Researcher: Which surface does this minibinder cover on its target, a bacterial DUF5329 domain-containing protein?

The target sequence is: MNKLLFIMLSIFSLNLFASTQDEIDHLMSFVAATDCKYERNGTMHNGAEAAEHINKKYEYFFDDIKSTEDFIKYSATKSKMTGKFYKVHCGKKPSIKSRDWLLTELEAYRGAQK

The starting binder, 64 residues long, is: SELDRLIAEAKAAPTLSQRIDLLDKIWDNVARDAKKAGGEGEEEFFENLEKILKSVVAEVKAAN

Predicted starting complex, target first:
Amino acid sequence: MNKLLFIMLSIFSLNLFASTQDEIDHLMSFVAATDCKYERNGTMHNGAEAAEHINKKYEYFFDDIKSTEDFIKYSATKSKMTGKFYKVHCGKKPSIKSRDWLLTELEAYRGAQK
Amino acid sequence: SELDRLIAEAKAAPTLSQRIDLLDKIWDNVARDAKKAGGEGEEEFFENLEKILKSVVAEVKAAN
């Protein structure tokens, strides 16, 4: 009886883990592929440079990241040195925070998985 | 000494924004590498690194 409960909890945990990793992988690919400019501390970067930088922060914060929302918070939200929020510039549209840009894409990704 | 070299390179950048961005990158690169190495005294190292780099950022802004 206790073995069955343990097996069920283990399966649930593995499923939750795979979902988060899939979402993080999707967001990283989304950033890498963007034609938007990614602004850090007033300097513009392309999608490949942005993804590389976000991945470095992801690796640093890996033990703190328990959800896709944590990934966004720790890896793609603001500069540690300046506290300035990262921003994204897509064509002639007003800039938006990197955090909001990624949360919007995450919501779309989750909707498509239904 | 490697940190000193990276700071000097960052301070040589042509614009204030670029100088600050490069200093911010030093934190991310050095912190990531230190975390991968699993260095002892990690908390104190990161606190000292942060203090040094924030001080240099303040210096660069004040000189501009």

Modeller: It covers a helix rich in charged and aromatic side chains, along with neighbouring strands and loops, using its own second and third helices. All structures here are computed, and the effects on binding are predicted from them, not measured.

Researcher: The first trial is D28→V. Binder D28 hydrogen-bonds to target H53 and forms a salt bridge with K57. What happens?

Modeller: The substitution is expected to reduce affinity. No reliable binding arrangement emerges, possibly because valine can make neither polar interaction.

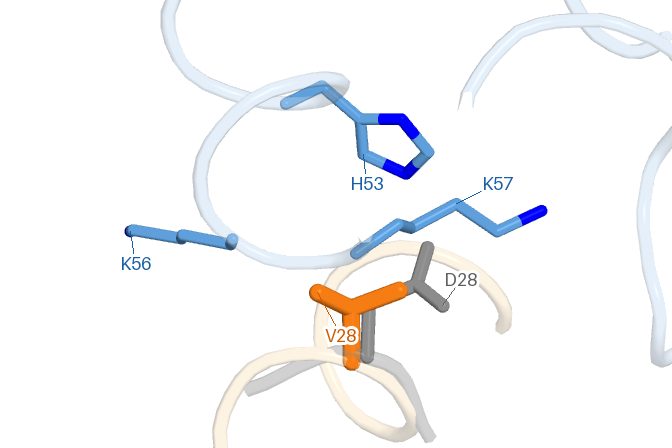
D28→V beside target H53, K56 and K57, with the old side chain gray, the new one orange and target residues blue. These views use one predicted model apiece and draw its polar contacts as dashes; the description keeps to bonds found in a majority of the models.

Researcher: What about E42→A, in the third helix? E42 has no consistent contact with the target.

Modeller: That variant is less likely to bind, by the model. Its placement is uncertain, and the contacts don't explain why.

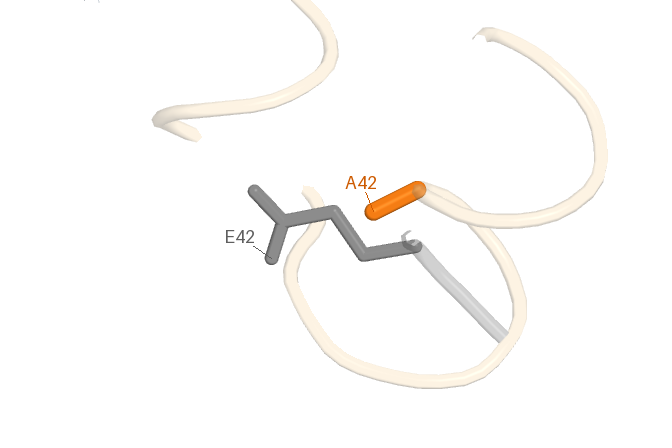
E42→A laid onto the earlier pose, with no target residue close enough to draw.

Researcher: And I20→L, in the second helix, where isoleucine rests against target N41?

Modeller: It is predicted to boost binding greatly and becomes the current lead. Leucine reaches target T82, and binder D21 gains a hydrogen bond to N41. Branching farther from the backbone may fit these loops better.

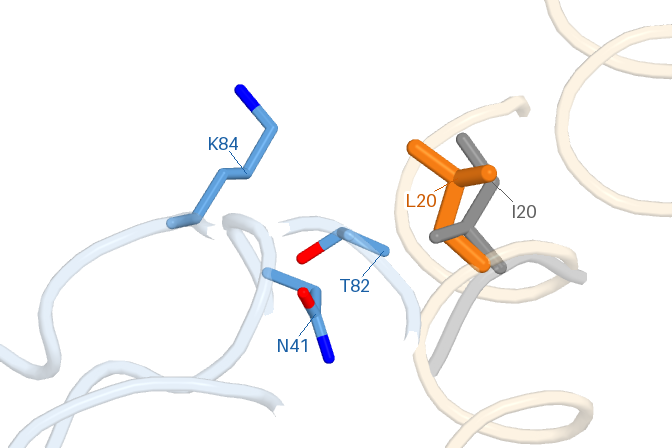
I20→L with target N41, T82 and K84.

Researcher: How does F46→I fare? This third-helix phenylalanine lies against target Y60.

Modeller: It is expected to reduce affinity sharply. The model cannot place the binder reliably, so the cause is unclear.

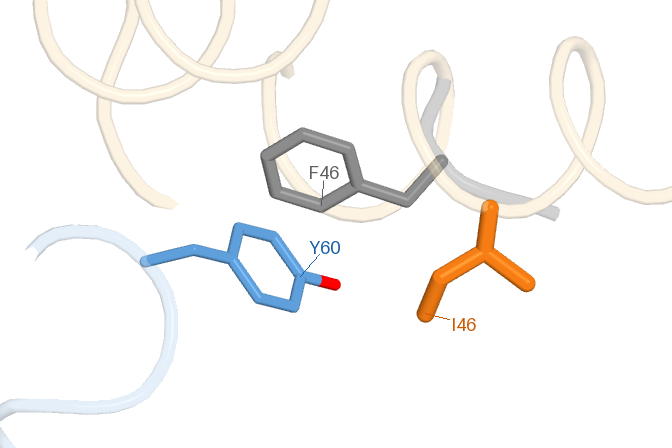
F46→I laid onto the earlier pose, beside target Y60.

Researcher: In the same helix, L53 touches target M81. What does L53→M do?

Modeller: It is predicted to diminish binding greatly. No dependable complex forms; perhaps flexible methionine supports M81 less firmly than leucine does.

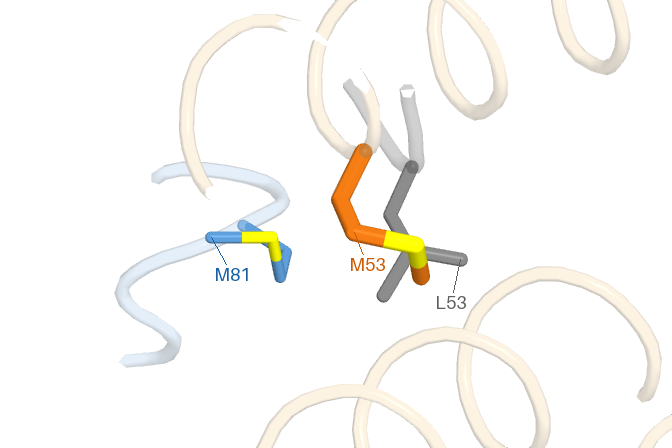
L53→M beside target M81.

Researcher: And E50→D, shortening the binder's acid that pairs with target K80?

Modeller: The variant is far less likely to bind, by the model, and its position is unresolved. Aspartate keeps the charge but may lack the reach for that salt bridge.

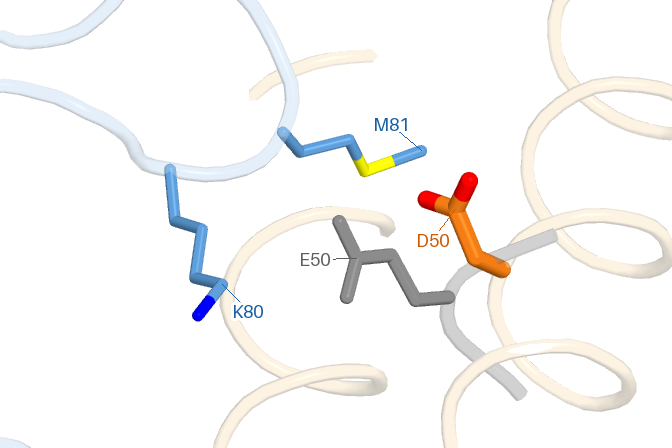
E50→D with target K80 and M81.

Researcher: Binder K54 also leans on target M81. What about K54→I?

Modeller: It is expected to reduce affinity substantially, leaving no trustworthy arrangement. Lysine's long carbon chain may lie along M81 in a way branched isoleucine cannot.

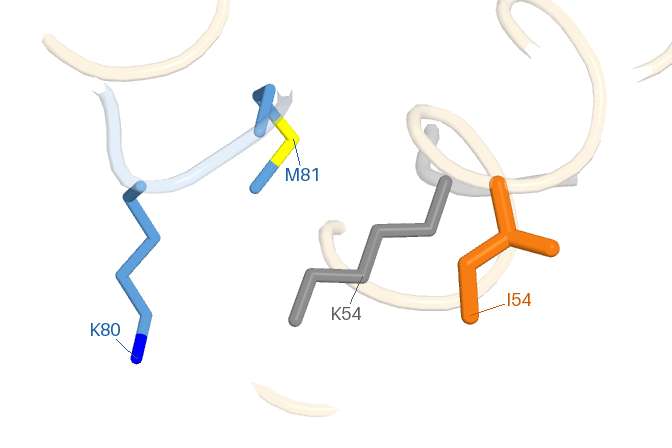
K54→I laid onto the earlier pose, with target K80 and M81.

Researcher: What happens with F46→I + I52→R? F46 meets target Y60, while I52, in the same binder helix, has no lasting target contact.

Modeller: The pair is predicted to boost binding, and both join the current lead. I46 still touches Y60, and binder K35 gains a hydrogen bond to Y60's backbone. Since F46→I alone fares badly on the same lead, R52 appears to make the difference, though it has no steady target contact to explain how.

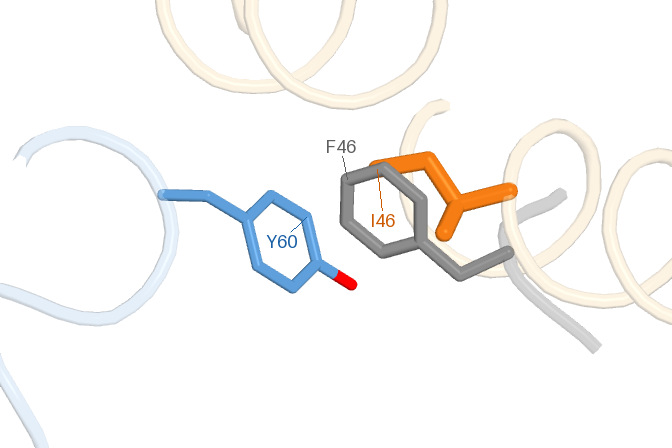
F46→I beside target Y60.

Researcher: Binder S17 sits against target G42 and makes a backbone hydrogen bond to T43. What does S17→N change?

Modeller: Predicted affinity stays about the same, so serine remains. Asparagine keeps the G42 contact without the hydrogen bond, suggesting that bond is dispensable.

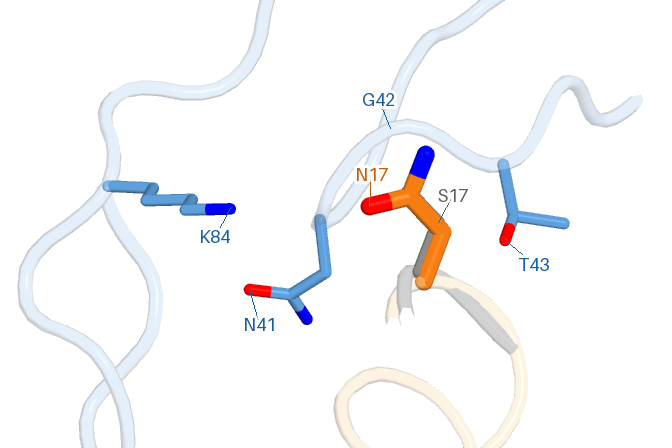
S17→N with target N41, G42, T43 and K84.

Researcher: What about D28→V on the current lead, where D28 still bonds to target H53 and K57?

Modeller: Here it is expected to enhance affinity greatly, and it is carried forward. Valine nestles against target H53, K56 and K57, plausibly using the lysines' nonpolar stems. Binder W27 gains contacts with target K57 and F61, although binder D24 loses a hydrogen bond to target Y86. The reversal suggests that the substitutions already adopted change how this helix sits.

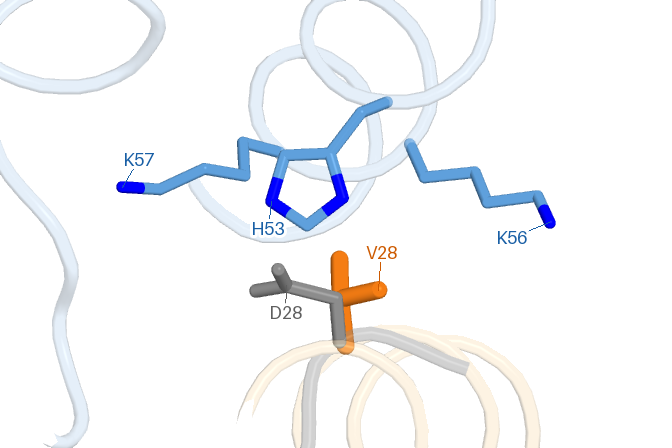
D28→V with target H53, K56 and K57.

Researcher: And W27→Y + K54→L? W27 spans target K57, Y60, F61, K80 and M81, while K54 touches M81.

Modeller: Together they are predicted to diminish binding. Tyrosine retains only K80 and M81, and leucine still meets M81. The smaller ring probably fails to bridge the target's helix and loop, but neither substitution is tested alone.

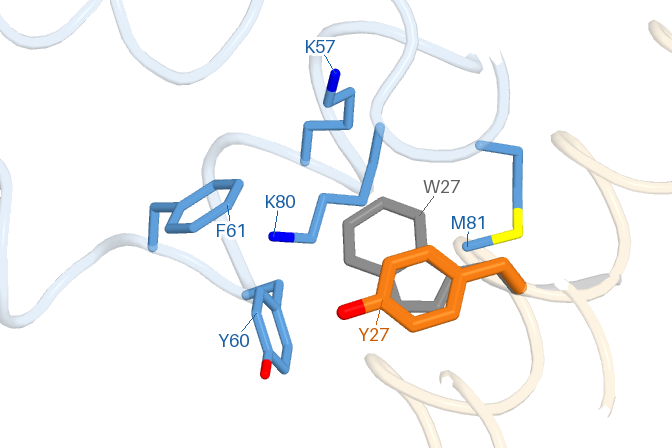
W27→Y with target K57, Y60, F61, K80 and M81.

Researcher: Binder K35 lies along target Y60 and hydrogen-bonds to its backbone. How about K35→R?

Modeller: It is about as likely to bind, by the model, and is not adopted. Arginine also touches and hydrogen-bonds to Y60, so either long, basic side chain seems suitable.

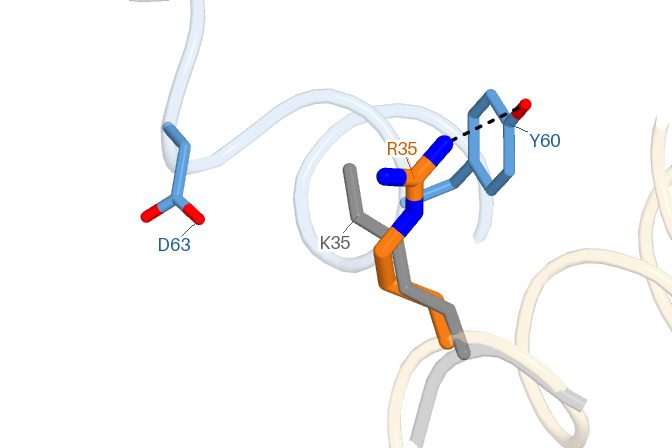
K35→R with target Y60 and D63.

Researcher: What does D24→N do? Binder D24 hydrogen-bonds to target N41, S79 and the backbone of M81.

Modeller: It is expected to reduce affinity. Asparagine keeps the S79 and M81 bonds and adds one to target K80's backbone, but loses N41. A carboxylate, with both oxygens accepting hydrogen bonds, may link these loops better.

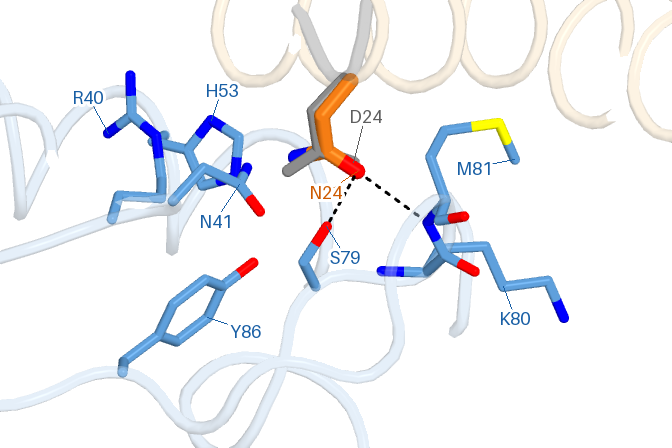
D24→N with target R40, N41, H53, S79, K80, M81 and Y86.

Researcher: And L23→I, where the binder only grazes target M81?

Modeller: Predicted binding is essentially unchanged, and leucine stays. Isoleucine is equally peripheral, which may explain the tolerance. Binder E50 loses its salt bridge to target K80, so that bridge seems unnecessary in this lead.

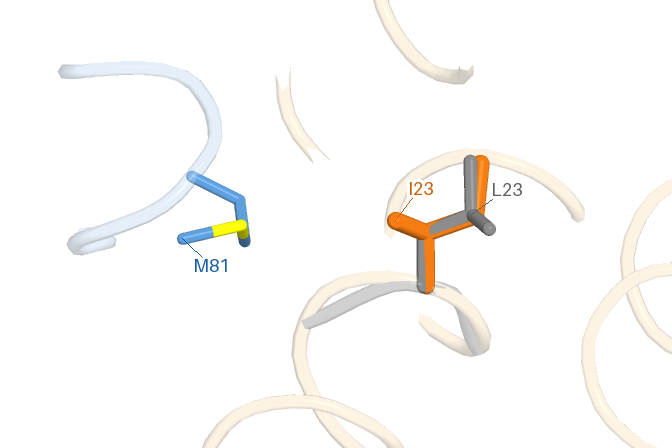
L23→I beside target M81.

Researcher: How about D24→W + K35→R? D24 bonds to target N41, S79 and M81, and K35 to Y60.

Modeller: This variant is far less likely to bind, by the model. The binder settles differently, with W24 against target N55, Y58, E59 and F62, and R35 just brushing target Q21. Because K35→R alone is neutral, tryptophan is the likely cause, presumably too bulky for aspartate's polar niche.

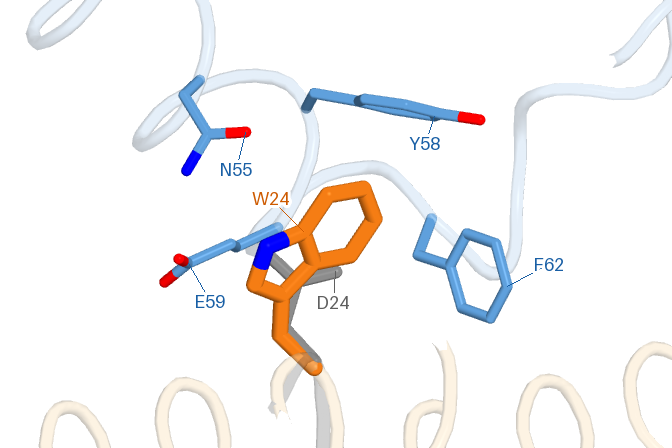
D24→W with the old binder laid onto the new pose, beside target N55, Y58, E59 and F62.

Researcher: What about D21→H + R32→E? Binder D21 forms a salt bridge with target R40 and hydrogen-bonds to N41 and H45. Binder R32 pairs with target E59, close to the positive K56.

Modeller: The pair is predicted to diminish binding severely. H21 touches only target T43, and E32 puts a negative charge beside E59. Losing both salt bridges probably matters, though this trial cannot divide the blame.

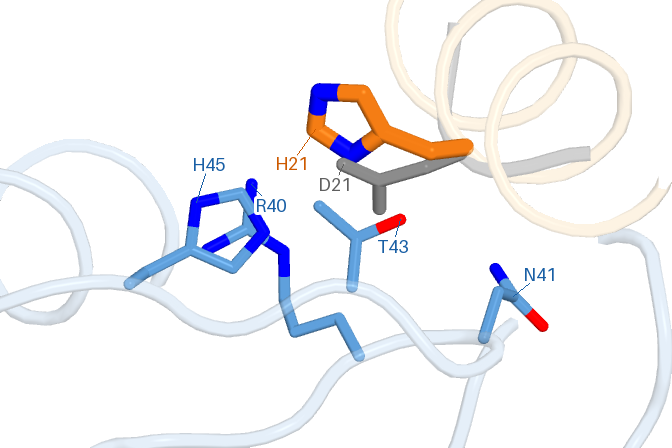
D21→H with target R40, N41, T43 and H45.

Researcher: And S17→A, replacing the serine that meets target G42 and T43?

Modeller: It is expected to leave affinity much the same, so the current lead stands. Alanine preserves both contacts, which apparently need no hydroxyl.

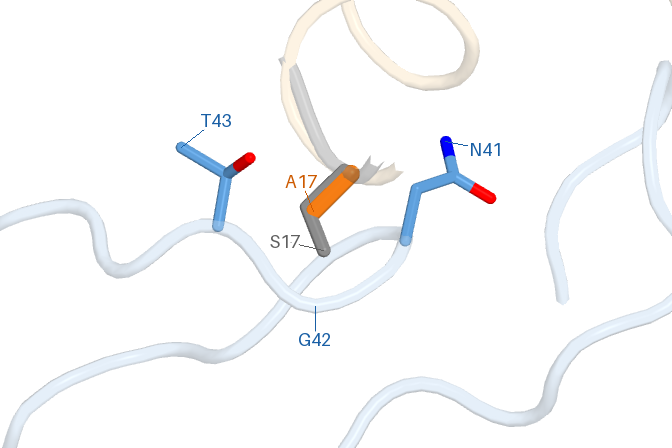
S17→A with target N41, G42 and T43.

Researcher: What does R32→H do, given arginine's salt bridge to target E59 and its closeness to K56?

Modeller: Predicted binding holds about level, and arginine is retained. Histidine touches both residues and hydrogen-bonds to E59. That bond, with less repulsion from K56, may offset the lost bridge.

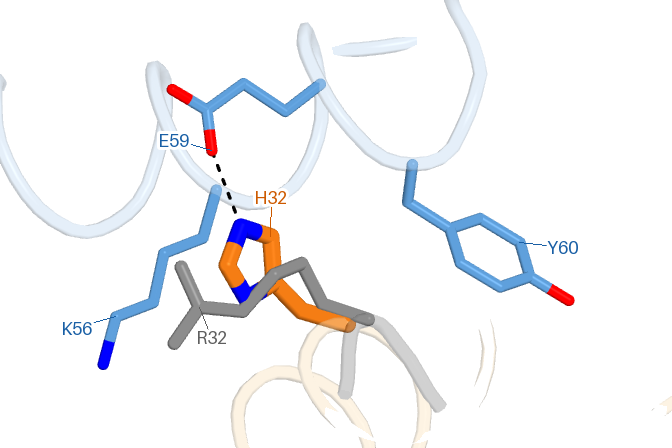
R32→H with target K56, E59 and Y60.

Researcher: Which design is best overall?

Modeller: The one carrying I20→L + D28→V + F46→I + I52→R. By the model, it is far more likely to bind than the start, and its interface is confidently predicted.

Its sequence is: SELDRLIAEAKAAPTLSQRLDLLDKIWVNVARDAKKAGGEGEEEFIENLEKRLKSVVAEVKAAN

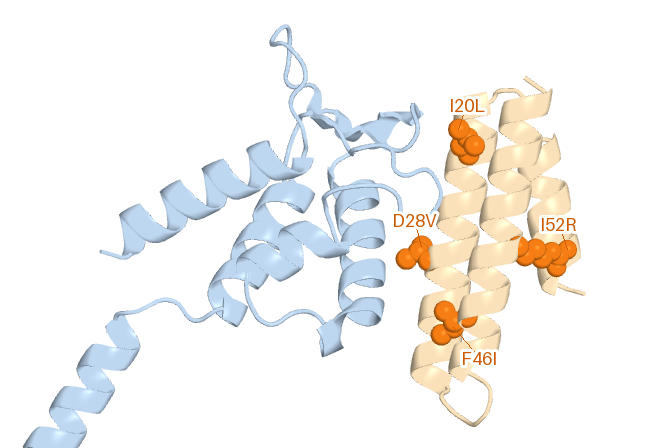
The whole final complex, with the target pale blue, the binder pale orange and side chains that differ from the start as orange spheres.

Researcher: So what does this target want from a binder?

Modeller: The predictions favor a second helix that combines polar anchors with nonpolar packing. Aspartate at 21 engages target R40, N41 and H45, while aspartate at 24 links N41 to the loop holding S79 and M81. Leucine at 20 fits against target N41 and T82, and a large aromatic at 27 spans the target's helix and loop. Valine at 28 suits target H53, K56 and K57, but is favored only with the other adopted substitutions present.

In the third helix, they favor keeping L53 and K54 against target M81 and glutamate at 50 near K80. Isoleucine at 46 suits target Y60 when binder R52 accompanies it. There is more freedom at binder positions 17, 23, 32 and 35, with arginine or histidine at 32 facing target E59, and lysine or arginine at 35 along Y60.

They argue against an amide or a bulky ring at 24, giving up the salt bridges at 21 and 32 together, and assuming that conservative substitutions or positions without target contacts, such as 42, are harmless. A substitution's predicted effect can reverse as the rest of the binder changes.